Mutating a minibinder against a DUF4349 domain-containing protein

The target was a DUF4349 domain-containing protein from Fluviicola.

Target sequence: MLRIMSFFLLLGIVTSCESKLGKFEEDVLFAKSTNDSVQVLLQQLDTNQVLKLRGKSKKMLLNFNIELGNDTLDIATAREIDGFIQAYRATDFFTTEIKQLRLAQQDQRERLQKLQSDIENAAGDRSTYYEHVQFERKEAEQIRSHSLILEKQFMDFKQSYEQFKPTFERFKAVH

Starting binder sequence: MSDDIVKVSKDELQPKPLKAHLEIIKENRELQEAGVGVIIKDDDDEEDMIKIFQFYKRIRKQLQ

This is the structural model for those sequences.
């Protein structure tokens, strides 16, 4: 009886220790899942399409300005142009920010694979696991948050261009 | 006029460690919020970008 009770106590202690390591493993897997989601998102952001669209937008804006001369626009058209220029300007740093976010995501993926291996093998300084896991979770969310902003800016710019293009064509036809 | 336009070199925009990149993104957003023009140095269309920024300011003034 006493030996059986001692055996269950040892199992309880071992189970508690593995629960703690299992929590770290879960947190790393969550950060890796977030990182994987960012990889997919960044792959869908076509920098060549943005550069092409910016080139077309520059030509339209320059031509609109020339054709307008010193005339005043009606308020609705002025608000439409203002919205388009703001969407255009929001993409000023798009290519460089995408490039940096791709590299940050890739570097984090390598760190997460090493951290996962260390935790699974109880390797390295186990007292630092919590700090490393929390750092990587926070970093994964920061990379994801910035990537989502760029995705929205890209989508808004595409939509704003398609809305503005007919207005430019009508203006050009009258002038 | 010169304090309304910021010229940025491509070297300043090269990939950086994440901490440095997050600071650059913050600076980019501050430039956008300040309403200043942005010109990437060694861009062949610098004159065109100045014209677009002047057009933007004209539109913003009309909407005041």
């Amino acid at each position: 009886m006493l030996r059986i009770m001692s055996f269950f106590l040892l199992l309880g202690i071992v189970t508690s220790c593995e629960s703690k390591l299992g929590k770290f493993e879960e947190d790393v897997l969550f950060a890796k899942s977030t990182n994987d989601s960012v990889q997919v998102l960044l792959q869908q952001l076509d920098t060549n399409q943005v550069l092409k669209l910016r080139g077309k937008s520059k030509k339209m804006l320059l031509n609109f300005n020339i054709e307008l001369g010193n005339d005043t626009l009606d308020i609705a058209t002025a608000r439409e142009i203002d919205g388009f220029i703001q969407a255009y300007r929001a993409t000023d740093f798009f290519t460089t920010e995408i490039k940096q976010l791709r590299l940050a995501q890739q570097d984090q993926r390598e760190r997460l694979q090493k951290l996962q291996s260390d935790i699974e093998n109880a390797a390295g300084d186990r007292s630092t696991y919590y700090e490393h896991v929390q750092f990587e979770r926070k970093e994964a969310e920061q990379i994801r948050s910035h990537s989502l902003i760029l995705e929205k800016q890209f989508m808004d710019f595409k939509q704003s261009y398609e809305q503005f293009k007919p207005t430019f064509e009508r203006f050009k036809a009258v002038h | 006029m010169s304090d309304d336009i910021v010229k940025v070199s491509k070297d300043e925009l090269q990939p950086k460690p994440l901490k440095a990149h997050l600071e650059i993104i913050k600076e980019n957003r501050e430039l956008q919020e300040a309403g200043v023009g942005v010109i990437i140095k060694d861009d062949d269309d610098e004159e065109d970008m100045i014209k677009i920024f002047q057009f933007y300011k004209r539109i913003r003034k009309q909407l005041q």

Nothing was measured in a lab: every structure and effect here was a computer prediction.

1. The first mutant changed the binder's L to H at position 22, N to E at position 28 and D to F at position 48. Predicted affinity decreased sharply. Originally, L22 lay against target Q142, N28 met target F93 and hydrogen-bonded to E97, and D48 touched target L62. The mutant could not be placed reliably, so repulsion between binder E28 and target E97 was only a possible cause. The starting design remained the parent sequence.

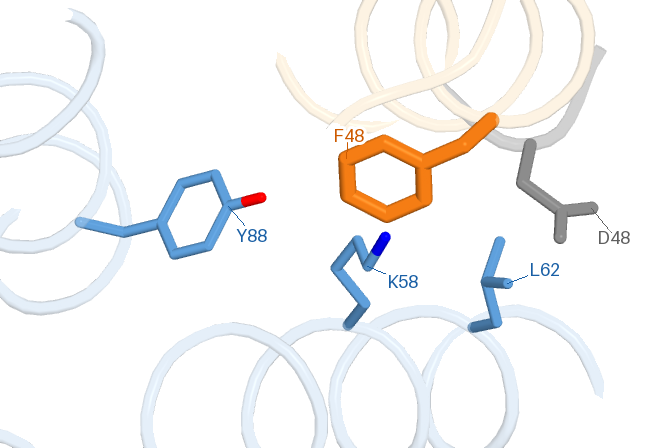
Binder D to F at position 48, with the old side chain gray, the new one orange, and target K58, L62 and Y88 blue. The close-ups each come from a single predicted structure, whose polar contacts are dashed; the description keeps to bonds found in a majority of the models.

2. With I to Q at position 59 and R to K at position 60, the binder was predicted to bind worse. In its second helix, I59 had rested against target A78 and D82, whereas glutamine only grazed that area. Binder K60 preserved the salt bridge to target D82, which made lost nonpolar packing at position 59 the likelier explanation. Neither edit was kept.

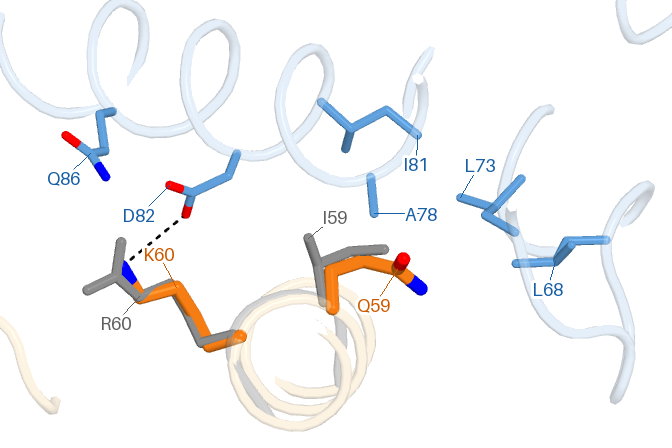
Binder I to Q at position 59 and R to K at position 60, near target A78, I81 and D82.

3. Combining R to E at position 29 with D to H at position 48 was computed to be highly unfavorable. Binder H48 still reached target L62, but the salt bridge from binder R29 to target E97 vanished, and the binder settled differently. Reversing a charge near that acidic residue plausibly contributed. The mutant was discarded.

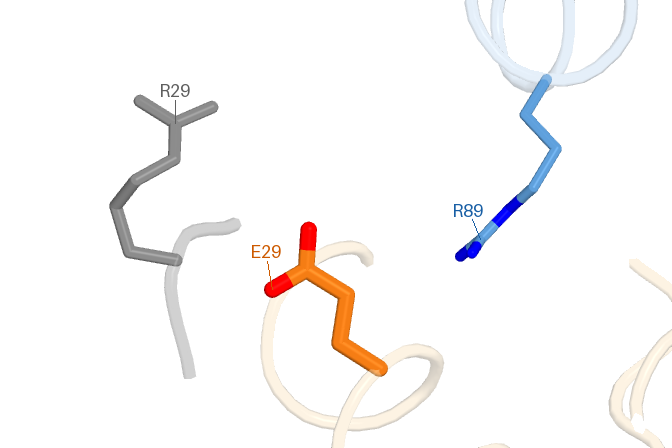
Binder R to E at position 29 near target R89, with the old binder overlaid on the new pose.

4. The edits K to R at position 16, Q to A at position 32 and R to E at position 58 were expected to reduce affinity, and were dropped. Position 16 made no lasting contact in either form, while alanine loosened the contact of position 32 with target A90. Binder R58 had lain along target L68 and hydrogen-bonded to the backbone of target G69 and D71. Glutamate, shorter and unable to donate such bonds, lost these contacts.

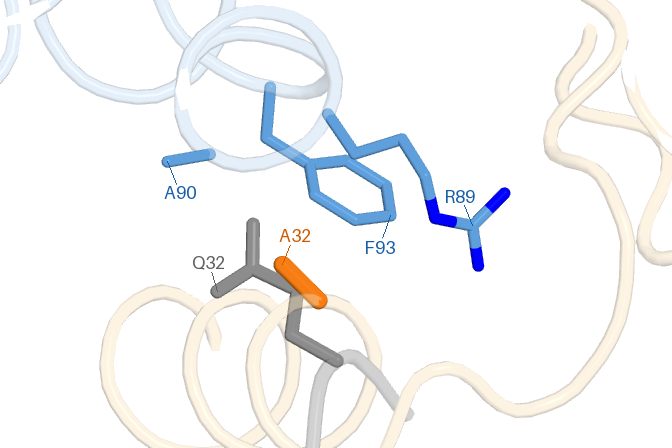
Binder Q to A at position 32, beside target R89, A90 and F93.

5. Next came R to N at position 58 and I to W at position 59, a pair predicted to bind far worse. No dependable bound arrangement emerged. Asparagine may have been too short to reach the target backbone at G69 and D71, and tryptophan too bulky for isoleucine's place beside target A78 and D82. The parent sequence stood.

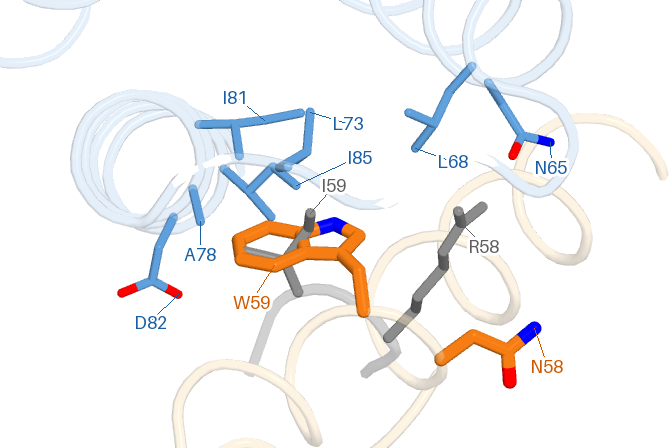
Binder R to N at position 58 and I to W at position 59, with target L68, A78 and D82.

6. Changing L to N at position 13, I to E at position 25 and D to W at position 45 greatly decreased predicted affinity. Binder L13 had covered target F93 and T96, and I25 had met target E97 and H146, while D45 had no regular partner. The mutant's placement was uncertain, but making those nonpolar contacts polar, including a new acid beside target E97, was a plausible cost. All three edits were set aside.

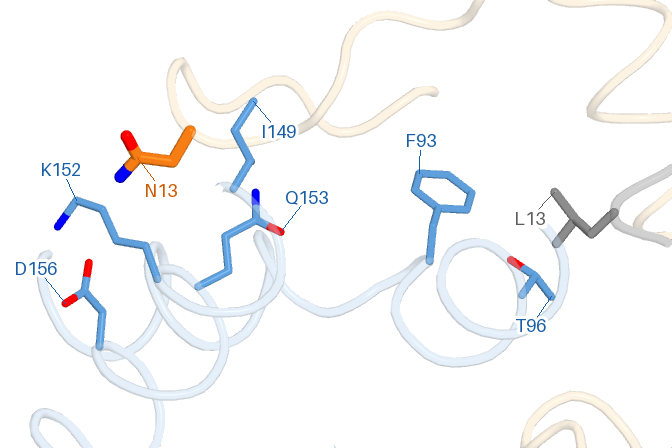
Binder L to N at position 13 near target F93 and T96, with the mutant overlaid on the earlier design's pose.

7. A mutant carrying L to A at position 13 and Q to Y at position 62 was computed to be unfavorable. Binder Y62 gave up target T72 for A78 and retained the hydrogen bond to the backbone of target L73. Alanine at position 13 no longer reached target F93 or T96, suggesting that this loop position needed size as well as nonpolar character. The parent sequence was unchanged.

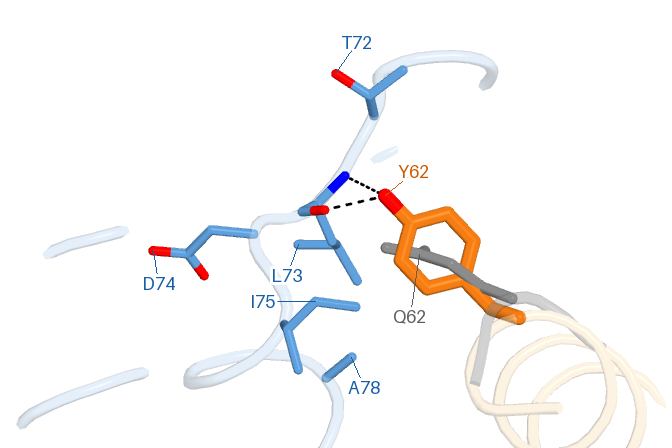
Binder Q to Y at position 62, beside target T72, L73 and A78.

8. Together, K to A at position 16, G to D at position 37 and L to D at position 63 were expected to reduce affinity strongly. Position 16 stayed unengaged, and binder D37 gained a backbone hydrogen bond to target R89. Binder L63 had spanned target A78, R79 and D82, but aspartate held only R79, adding a salt bridge. The new polar bonds apparently could not repay the packing lost there and at binder L13 and P15. Nothing was carried forward.

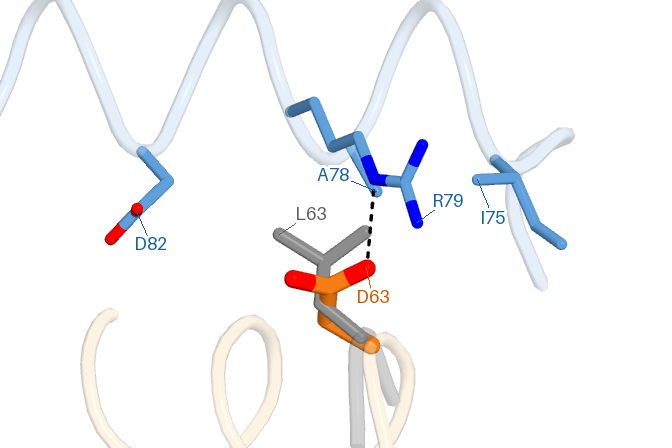
Binder L to D at position 63, among target I75, A78, R79 and D82.

9. After R to P at position 29 and D to G at position 45, predicted affinity decreased. Position 45 had no stable partner before or after. Proline removed the salt bridge to target E97 and may have distorted the binder's first helix, where L18 and I25 also lost contacts. Both edits were rejected.

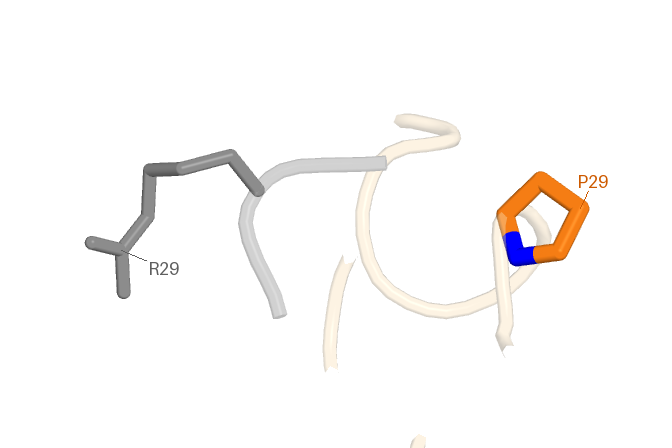
Binder R to P at position 29, with the old binder overlaid on the new pose and no target residue near enough to draw.

10. The pairing of V to I at position 38 with F to L at position 55 left predicted affinity essentially unchanged. Binder I38 met target F93 as valine had. Binder L55 kept target N65 and I85 while giving up L61 and I81. Both sites seemed to tolerate these conservative nonpolar replacements, but the parent sequence was retained.

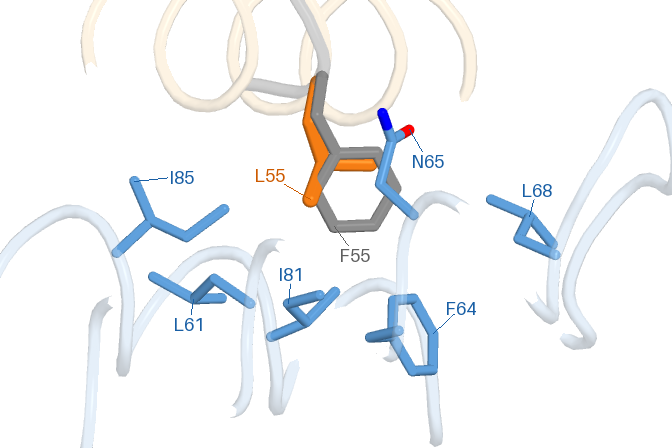
Binder F to L at position 55, facing target L61, N65, I81 and I85.

11. This mutant combined D to E at position 48, I to A at position 52 and F to H at position 55. It was predicted to bind much worse and was not kept. Binder I52 had nestled among target K58, L61 and L62; alanine only brushed the surface, as did binder E48. Binder H55 hydrogen-bonded to target N65 and reached L68, but left L61, I81 and I85. Thinner hydrophobic packing along the second helix probably outweighed the added bond.

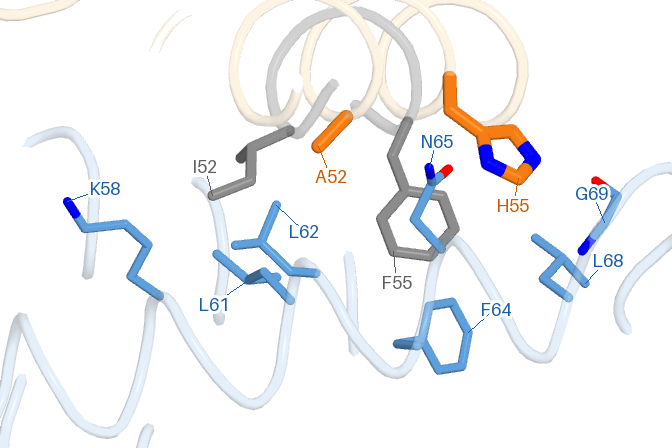
Binder I to A at position 52 and F to H at position 55, opposite target L61, L62, N65 and L68.

12. Predicted affinity decreased steeply with P to T at position 15, H to Q at position 21 and V to H at position 38. Binder Q21 kept target Q100 and added a hydrogen bond to it, and H38 still met target F93. However, position 15 lost target L103, and binder L13 lost its contacts too. The rigid proline may have held that loop in place, although its role was not isolated. The edits were abandoned.

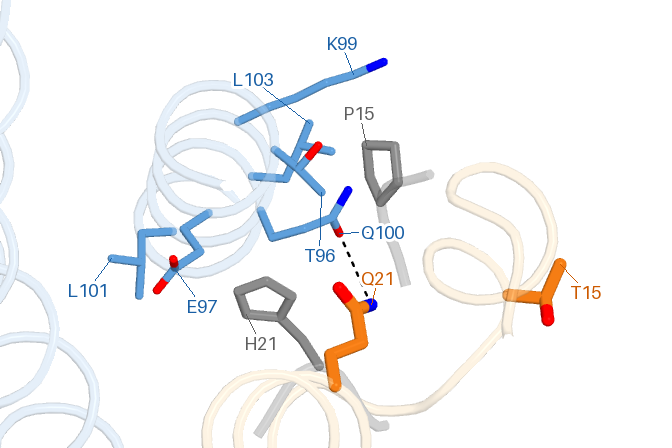
Binder P to T at position 15 and H to Q at position 21, near target E97, Q100 and L103.

13. The edits I to Y at position 25 and F to Q at position 53 were expected to enhance affinity. Binder Y25 preserved isoleucine's contacts with target E97 and H146 and added a hydrogen bond to target Q153, as suits a ring tipped with a hydroxyl. Binder Q53 hydrogen-bonded to target R89, where phenylalanine had lacked a partner, although binder Y56 lost its own bond to R89. Either edit could have supplied the gain, and both entered the parent sequence.

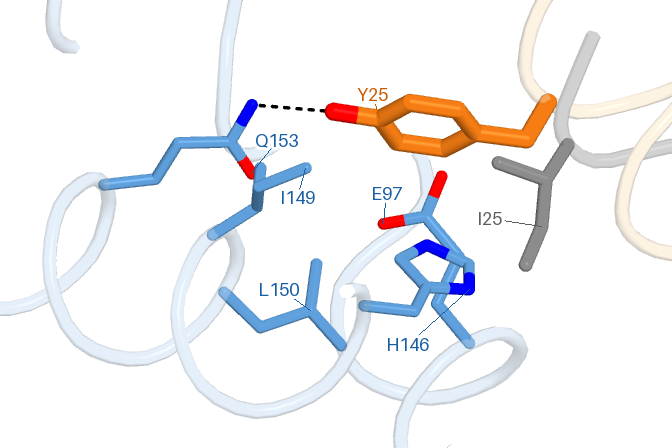
Binder I to Y at position 25, with target E97, H146 and Q153.

14. Introducing G to Q at position 35, V to Y at position 36 and M to Y at position 49 was computed to be very unfavorable. Binder G35 and V36 had both made backbone hydrogen bonds to target R89; these disappeared and the binder moved. Position 49 traded faint contacts with target K58 and Y88 for a faint one with D92. Larger side chains may have disrupted the loop's shape. The mutant was dropped.

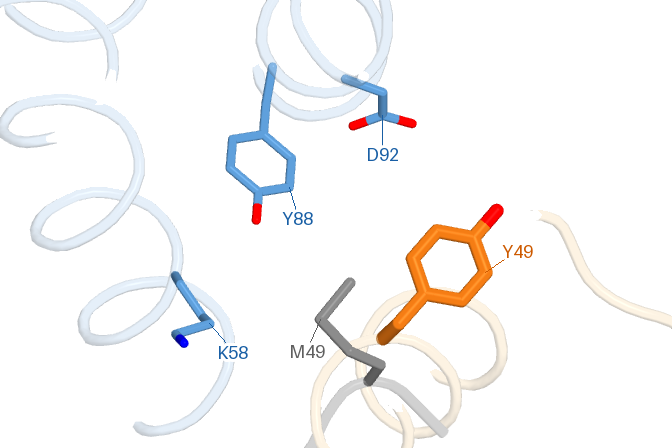
Binder M to Y at position 49, near target K58, Y88 and D92.

15. With L to E at position 18, R to E at position 29 and F to I at position 55, the binder was predicted to bind far worse. Binder L18 had lain against target E139 and I143, and glutamate lost both, perhaps repelled by E139. Position 29 lost only light contacts. Binder I55 kept target L61 and N65 but exchanged F64 and I81 for L62. The whole binder also repositioned, obscuring individual effects, and no edit was adopted.

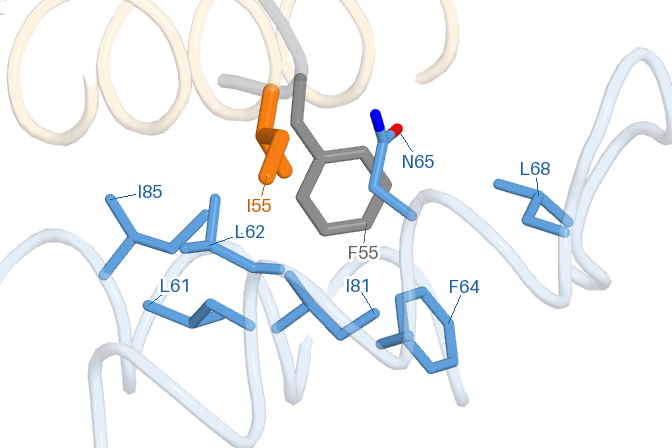
Binder F to I at position 55, among target L61, L62, F64, N65 and I81.

16. Replacing R with H at position 29, alongside V to Y at position 38, was expected to reduce affinity substantially. Histidine lost arginine's glancing contacts with target A90 and Q153. Binder Y38 kept target F93 but not D92, and binder V8 also left target F93. These modest contact changes did not explain so large a decrease. The parent sequence stayed as it was.

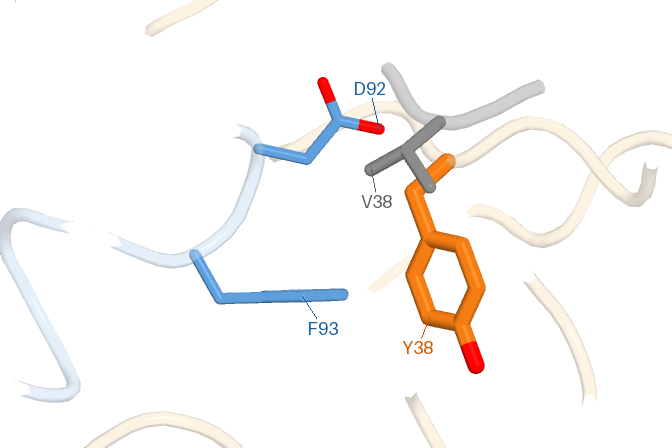
Binder V to Y at position 38, beside target D92 and F93.

17. For V to K at position 38 with F to S at position 55, predicted affinity decreased markedly. Binder V38 had touched target D92 and F93, and F55 had sat among target L61, F64, N65 and I81. No trustworthy complex was obtained, and the edits were discarded. The contrast with mutant 10, which kept both positions nonpolar, suggested that at least one needed a hydrophobic side chain.

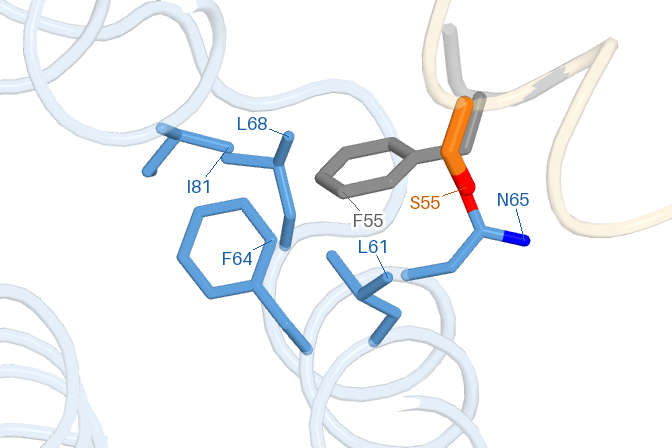
Binder F to S at position 55, facing target L61, F64, N65 and I81.

18. A mutant with D to N at position 4, K to F at position 7 and K to E at position 51 was predicted to bind better. Positions 4 and 7 had no persistent target contact in either form, and binder E51 met target L62 as lysine had. Elsewhere, binder Q32 gained a backbone hydrogen bond to target R89 and binder R58 reached target N70, while binder F55 and I59 lost some packing. The contacts offered no clear cause. All three edits joined the parent sequence.

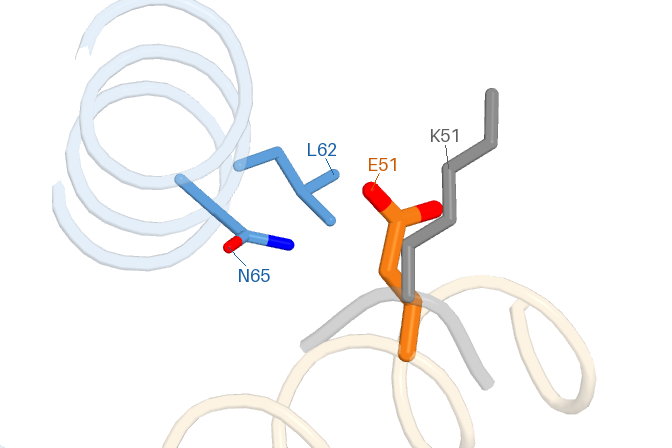
Binder K to E at position 51, next to target L62 and N65.

19. The combination of Y to I at position 25, M to D at position 49 and E to K at position 51 was computed to be unfavorable. Binder I25 touched target F93 and E97 but lacked tyrosine's contact with H146 and bond to Q153. Binder D49 only skimmed target Y88, where methionine had rested, and position 51 kept target L62. This fitted a useful role for tyrosine without isolating it. The edits were not retained.

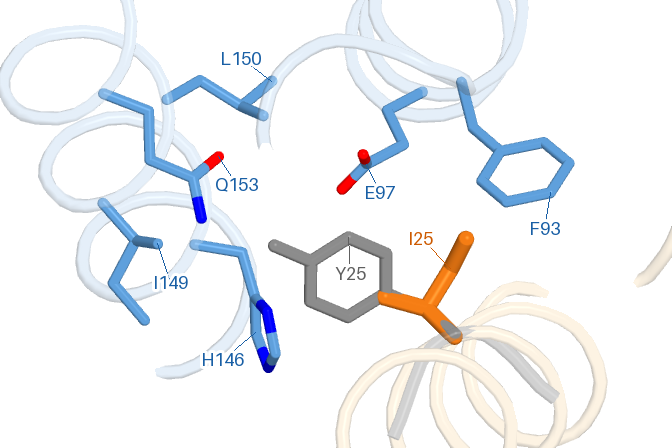
Binder Y to I at position 25, with target F93, E97, H146 and Q153.

The best design overall was mutant 18, predicted to bind far better than the start, with a confidently modelled interface. It carried D to N at position 4, K to F at position 7, I to Y at position 25, K to E at position 51 and F to Q at position 53.

Final binder sequence: MSDNIVFVSKDELQPKPLKAHLEIYKENRELQEAGVGVIIKDDDDEEDMIEIQQFYKRIRKQLQ

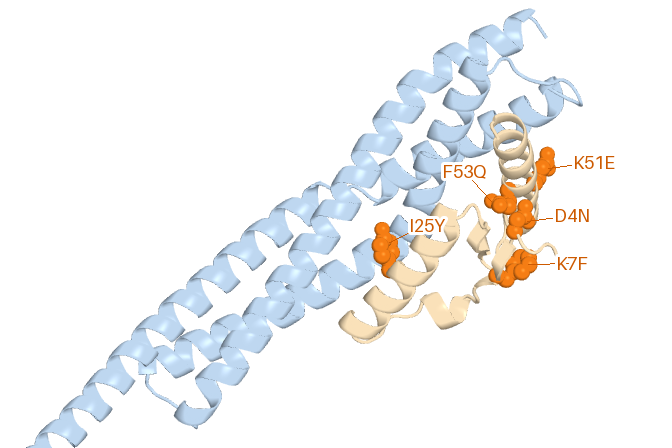
The whole final complex, with the target pale blue, the binder pale orange and side chains that differ from the start as orange spheres.

Against this target, the predictions favored a hydrophobic face on the binder's second helix: I52 against target L61 and L62, F55 and Y56 around target I85, and I59 and L63 near target A78. Leucine was tolerated at position 55. Charged binder residues flanked this face, with R58 bonding to the target's G69 to D71 backbone, R60 pairing with target D82, and D45 and D48 pairing with target K58.

Elsewhere, they favored medium-sized nonpolar side chains at binder positions 13 and 38 around target F93, proline at 15 beside target L103, and leucine at 18 near target I143. The preferred design also had tyrosine at 25 reaching target H146 and Q153, arginine at 29, and a compact G35 and V36 loop offering its backbone to target R89.

The predictions disfavored mutants that shrank the hydrophobic contacts to alanine or made them polar, enlarged that loop's side chains, or replaced binder R29 or R58, even when new hydrogen bonds or salt bridges appeared. Because every mutant combined edits, these preferences for single positions remained inferences.